A minibinder against a Longimicrobium lipocalin family protein

The target was a lipocalin family protein from Longimicrobium sp., or possibly one domain of it. The site was a surface of beta strands bordered by loops, mixing hydrophobic and charged side chains.

Target sequence: MLRGRFLIAMLIALAATLAGCGDPAGSDGITGEYTLRTVNGTAVPATLDPMTSIQAGSLELRRGGRFSFTIESSVPGSGPIPDRRVTTEEGTYTSSGSTISLFYEDVDANAVPVTGVVSGNTLTLAMPFGGAWVFVR

Starting binder, 70 residues: QKKKKSKLTLKVKLKSGKEYILEYDRKTNTITSTPAEDYSPEDIEKVEVDDDVPSHLIFYFWRYVMKQLQ

The binder initially laid its helix across the target's strands, while its own strands and loops reached target F129 and the region around D106 and D108. Each candidate was made from the best design so far, the baseline, and compared with it. All structures and binding effects here were computed, and none has been tested experimentally.

The first candidate, Y60N in the binder's helix, was predicted to boost binding. The tyrosine had rested on target M127, P128 and F129, whereas the asparagine sat against F129 and G130. Binder F59 also reached target S53, and binder S6 bonded to the backbone of target D108. A smaller side chain may have let the helix settle more comfortably. Y60N entered the baseline.

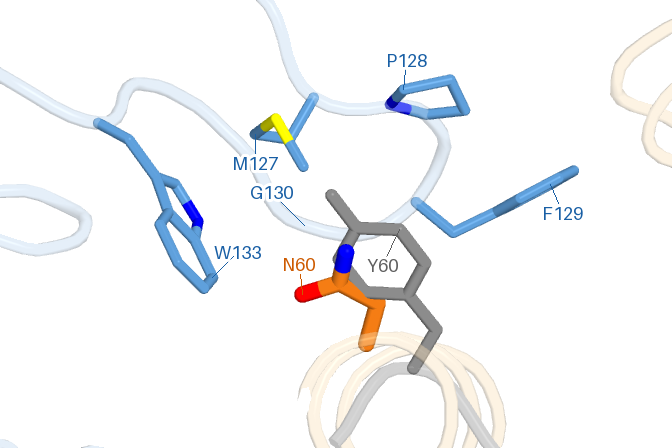
Y60N beside target M127, P128, F129, G130 and W133, with the old side chain gray, the new one orange and target residues blue. These views use one predicted model apiece and draw its polar contacts as dashes; the description keeps to bonds found in a majority of the models.

With R26K, in a binder loop, the modeled interface bound worse. Lysine kept the salt bridge to target E89, added one to D106 and traded packing on V107 for Y104. However, binder K5 and S6 lost their hydrogen bonds to the backbone of target D106 and D108. Charge alone apparently could not reproduce the arginine's fit, and R26 stayed.

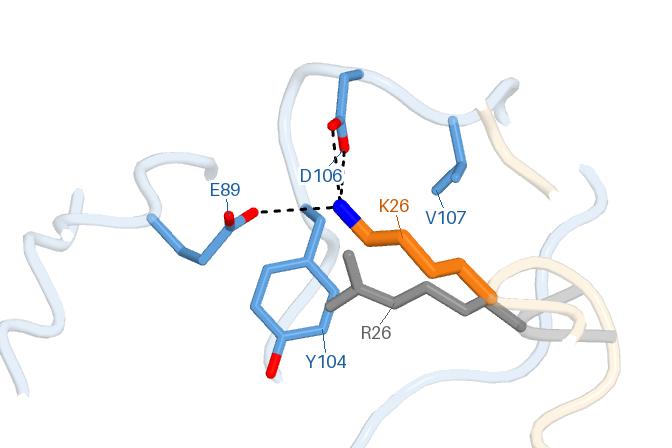
R26K with target E89, Y104, D106 and V107.

For K27S, next along that loop, binding was expected to stay level with the baseline. Serine gave up the lysine's packing on target D108 and N110 but kept A111 and the backbone hydrogen bond to V112. The long side chain seemed to contribute little, and the baseline was unchanged.

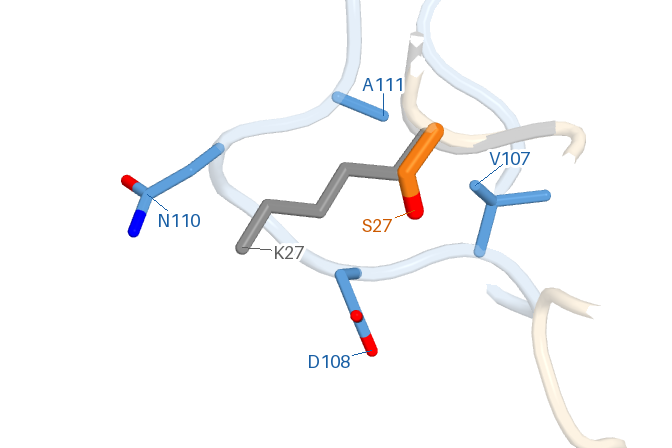
K27S with target V107, D108, N110 and A111.

Carrying R26D, the binder was predicted to hold the target far more loosely. Arginine had paired with target E89 and leaned on V107, but with aspartate the model found no reliable placement for the binder. A negative charge facing E89 was the likely trouble, and the swap was dropped.

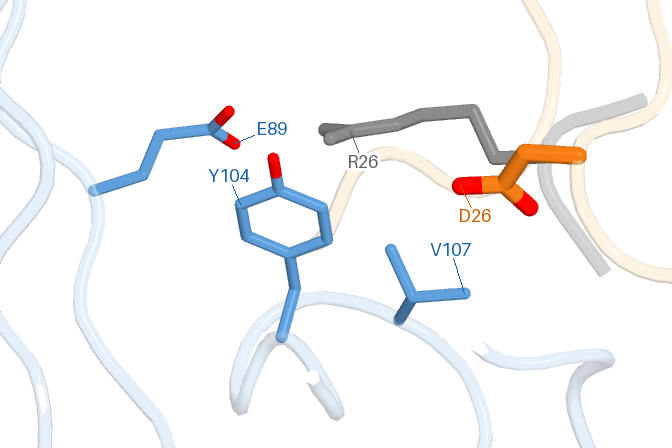
R26D laid onto the earlier design's pose, with target E89, Y104 and V107.

The computed outlook for Y24A, on the binder's second strand, was neutral. Alanine still touched target F129, as tyrosine had. Binder R63 lost its hydrogen bond to that residue's backbone, while binder N29 gained one and N60 bonded to the backbone of target P128. These exchanges may have offset one another. Y24 remained in the baseline.

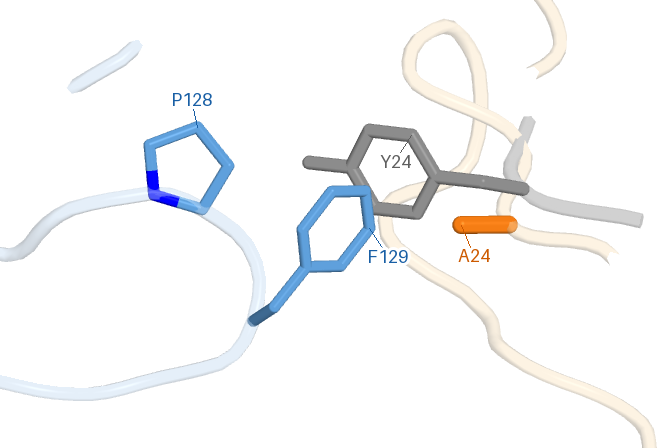
Y24A with target P128 and F129.

In the helix, N60K was predicted to reduce binding sharply. Asparagine had fitted against target F129 and G130, and with lysine no dependable pose emerged. A long, charged side chain was probably hard to accommodate against this largely nonpolar loop, so N60 was kept.

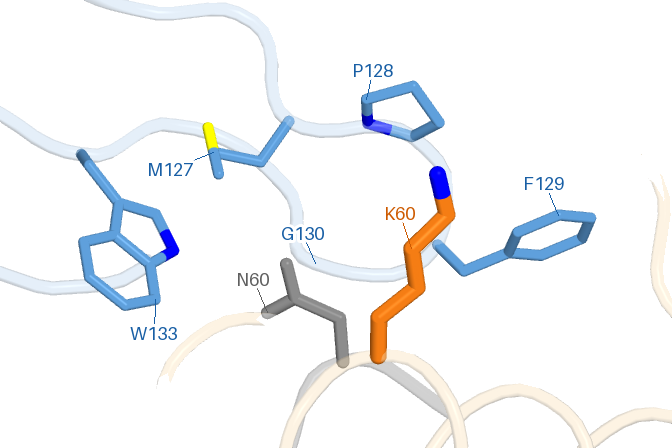
N60K with target M127, P128, F129, G130 and W133.

With K27S, E42D and I58F together, the modeled interface bound better. In the helix, isoleucine had touched only target V75, while phenylalanine spanned T52, V75 and P76. S27 retained only its packing on target A111, and binder position 42 made no lasting contact with either side chain. Binder V49, D50 and D51 newly engaged target R85, the first two through their backbones and D51 through a salt bridge. The broader ring was a plausible contributor, especially as K27S alone had been neutral, but its effect was not isolated. All three swaps were carried forward.

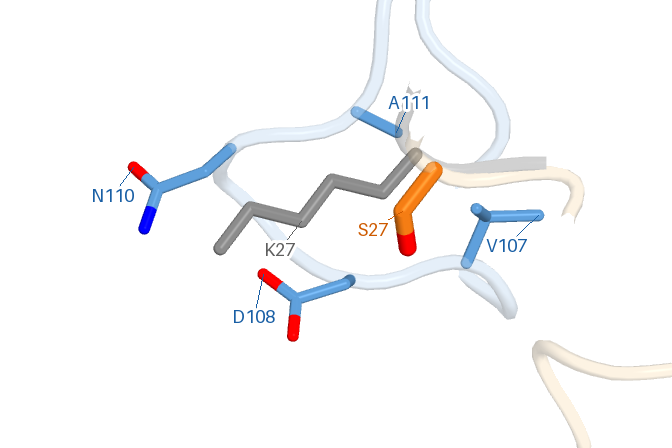
K27S, one of this candidate's swaps, with target V107, D108, N110 and A111.

After F59S, also in the helix, binding was expected to fall far below the baseline. The phenylalanine had covered target V39, A46, L48, T52, S53 and I54, whereas serine only grazed L48, T52 and I54. Binder V49 and N60 also lost their hydrogen bonds to target R85 and P128. Leaving this hydrophobic patch unfilled seemed to loosen the surrounding interface, and F59 stayed.

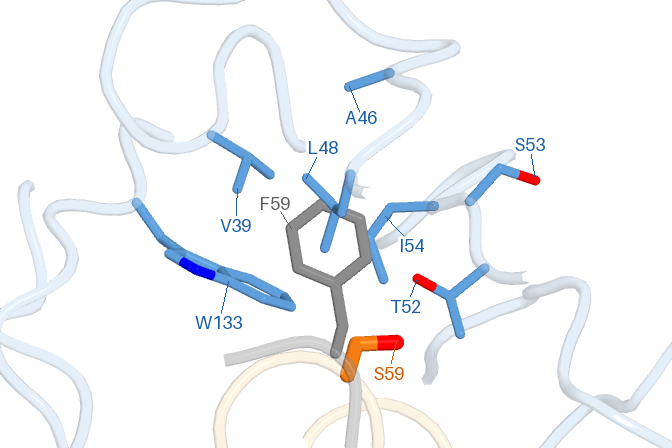
F59S with target V39, A46, L48, T52, S53, I54 and W133.

With F59Q, the binder was predicted to grip the target much more loosely. Glutamine packed on target T52 and I54 and bonded to the backbone of S53 and S74, but missed V39, A46 and L48. The backbone bonds from binder V49 and D50 to target R85 disappeared too. New polar contacts apparently could not repay the lost hydrophobic burial, and the swap was set aside.

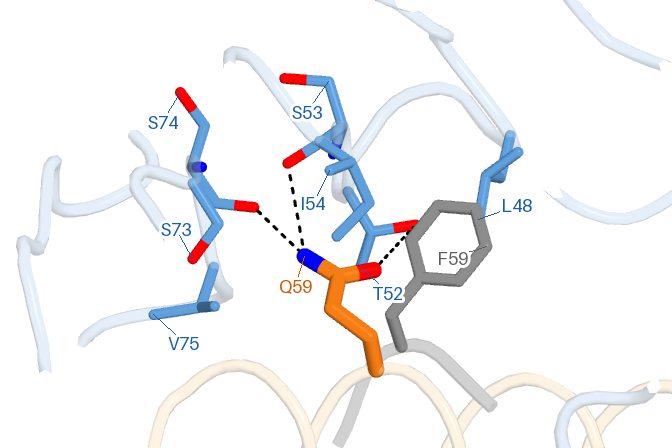
F59Q with target L48, T52, S53, I54, S73, S74 and V75.

F58W, one position earlier, had a negative computed outlook for binding. Tryptophan lay on the same target residues as phenylalanine, T52, V75 and P76, so the contacts did not explain the decline. The larger ring may simply have fitted less well. The baseline kept F58.

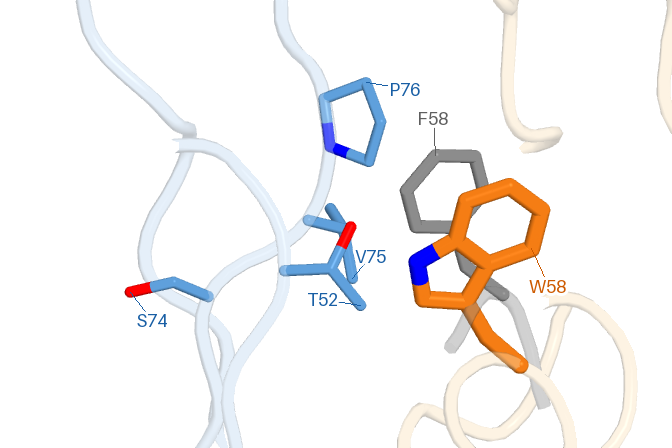
F58W with target T52, S74, V75 and P76.

Near the binder's N-terminus, the loop swap S6N was predicted to strengthen binding. Serine had no persistent contact in this baseline, while asparagine hydrogen-bonded to both the backbone and the side chain of target D108. Binder K4 also bonded to the backbone of target E105, and binder V47 met target P76. The amide's extra reach probably helped secure the loop, and S6N joined the baseline.

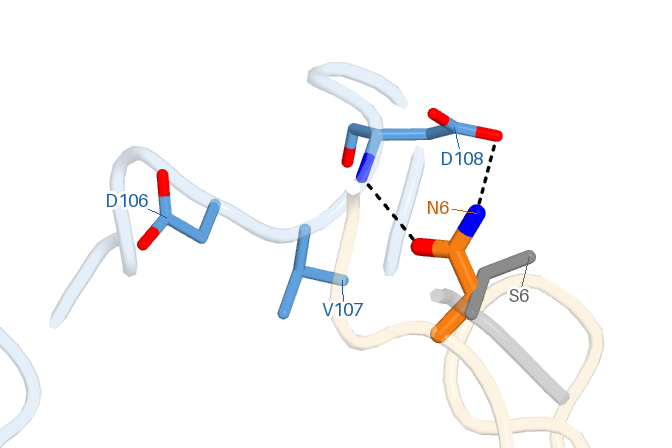
S6N with target D106, V107 and D108, the old binder laid onto the new pose.

Combining K4L in that loop with F61Y and Y64L in the helix gave an interface predicted to bind far worse. Binder K4 had contacted target E105 and D106, F61 had packed on target F129, and Y64 on target F129 and I8. The variant could not be placed with confidence, so no single swap could be blamed. None was kept.

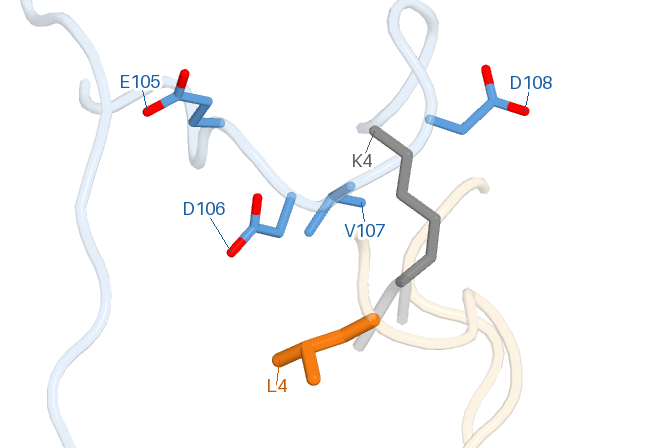
K4L, one of this candidate's swaps, with target E105, D106, V107 and D108.

For the helix swap H56Q, binding was expected to match the baseline. Histidine had packed on target F69, I71 and E89 and hydrogen-bonded to E89. Glutamine preserved that packing, added T87, and bonded instead to the backbone of F69 and T87. Either polar side chain seemed able to serve here, and H56 remained.

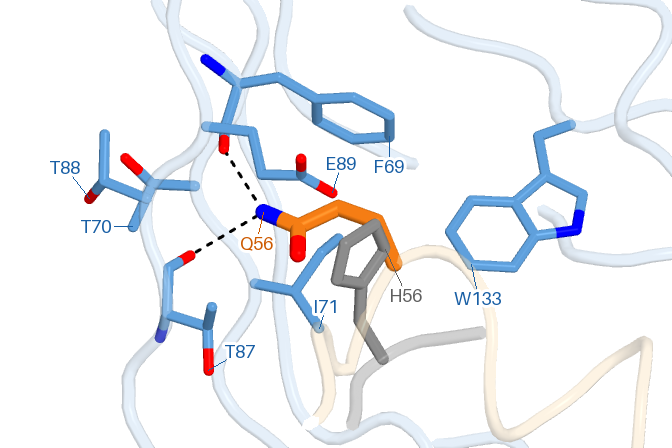
H56Q with target F69, T70, I71, T87, T88, E89 and W133.

With F59V, the modeled binder held the target far more loosely. Valine reached target L48, T52 and I54, but not V39, A46, T47 or S53, which the ring had also covered. Binder F58 lost target T52, and N60 lost a hydrogen bond to target N40. Read alongside serine and glutamine, this suggested that the position needed bulk as well as hydrophobicity. F59 was retained.

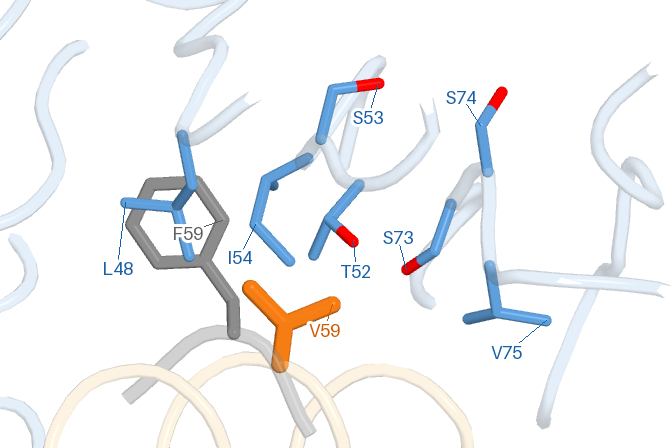
F59V with target L48, T52, S53, I54, S73, S74 and V75.

The predicted outlook for N60F was strongly negative. In this baseline, asparagine bonded to target N40 and the backbone of P128 while packing on F129 and W133. Phenylalanine lay against P128, F129 and G130 without those bonds, and binder F61 lost touch with target F129. As with tyrosine and lysine, a larger residue seemed less suitable than the compact amide, so N60 stayed.

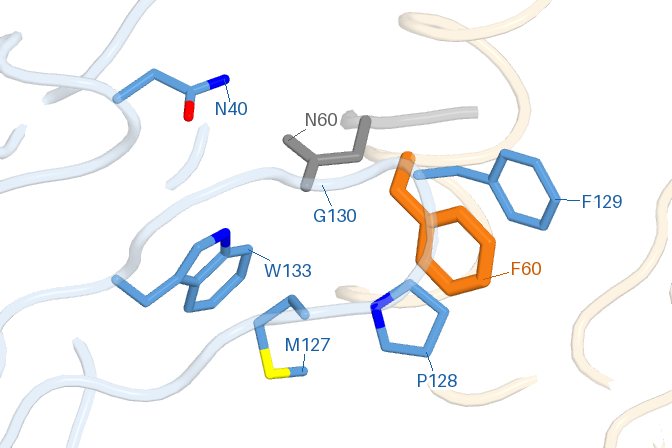
N60F with target N40, M127, P128, F129, G130 and W133.

D50L, in the binder loop ahead of the helix, was predicted to improve binding. The aspartate's backbone had bonded to target R85, but leucine made no stable contact, and binder D51 lost its salt bridge to R85. Meanwhile, binder E48 packed on target G77 and S78, and binder K5 formed a salt bridge with target D106. Any benefit was presumably indirect, since the leucine's own contacts could not account for it. D50L was carried forward.

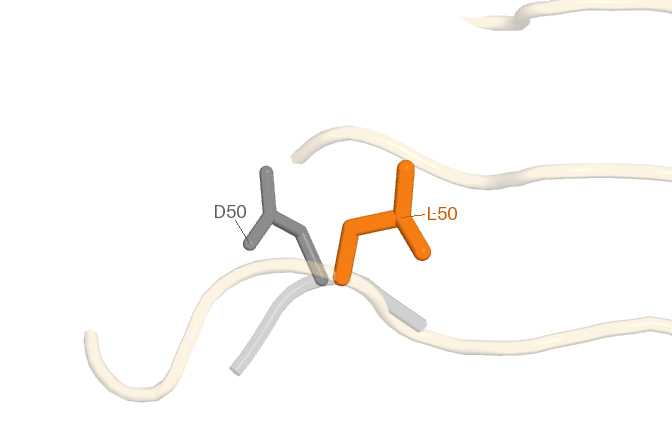
D50L, with no target residue close enough to be drawn.

With K4F, the interface was computed to bind much worse. Lysine had packed on target D106, and phenylalanine extended to T87 and E89 as well. Its neighbor, binder K5, however, lost its backbone hydrogen bond, packing and salt bridge with D106. The ring may have pulled the loop out of register with this acidic edge, and K4 was kept.

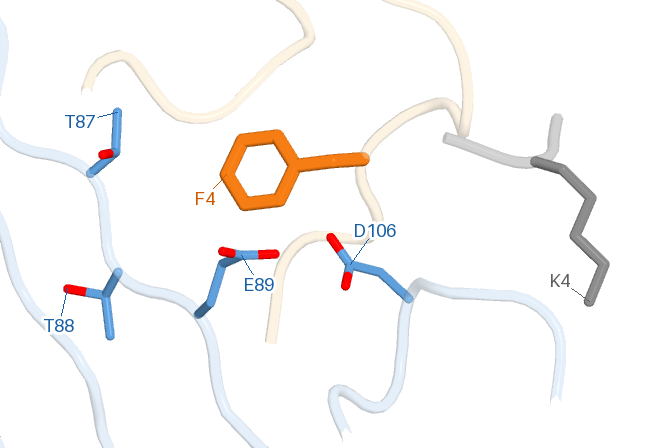
K4F with target T87, T88, E89 and D106, the old binder laid onto the new pose.

For F58L, binding was expected to drop well below the baseline. Leucine still touched target T52, V75 and P76, though binder V49 lost its backbone bond to target R85. So small a change in contacts did not fully explain so large a loss, but the flat ring may have complemented the surface better. F58 stayed.

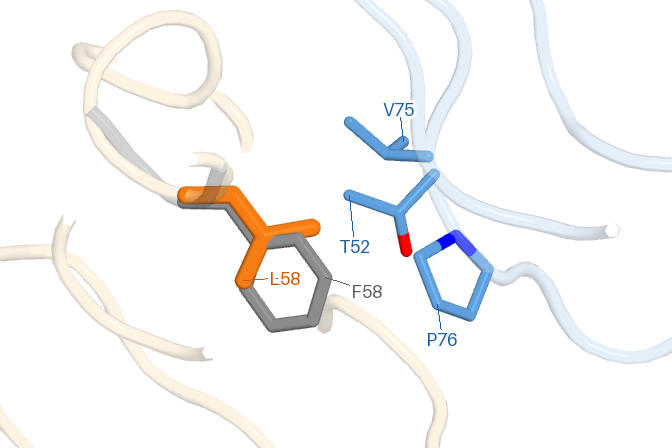
F58L with target T52, V75 and P76.

The best design overall carried S6N, K27S, E42D, D50L, I58F and Y60N. It was predicted to bind far better than the start, with a confidently modeled interface.

Final binder: QKKKKNKLTLKVKLKSGKEYILEYDRSTNTITSTPAEDYSPDDIEKVEVLDDVPSHLFFNFWRYVMKQLQ

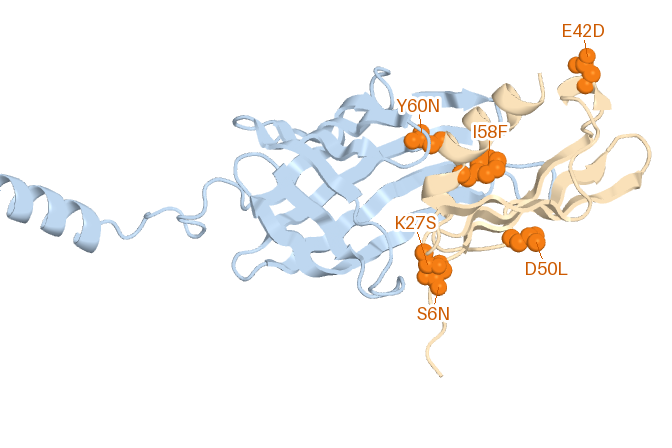
The final complex, with the target pale blue, the binder pale orange and side chains that differ from the start shown as orange spheres.

For this target, the predictions favored an interface centered on binder positions 58 to 60. Position 59 needed a bulky hydrophobic ring over target V39, A46, L48 and I54, with small or polar replacements faring badly. Position 58 preferred phenylalanine to leucine or tryptophan against target T52, V75 and P76. Position 60 was best as a compact asparagine, bonding to target N40 and the P128 backbone beside F129.

Around that core, the models favored arginine at binder position 26 facing target E89, asparagine at 6 reaching target D108, and lysine at 4, with binder K5 free to engage target D106. Binder residues 46 to 52 completed the final interface along target V75 to S78 and R85. Positions 24, 27 and 56 tolerated the swaps tried. The changes to avoid, on these predictions, were an acid at 26, phenylalanine at 4, a large or positively charged residue at 60, and loss of the phenylalanine at 58 or 59.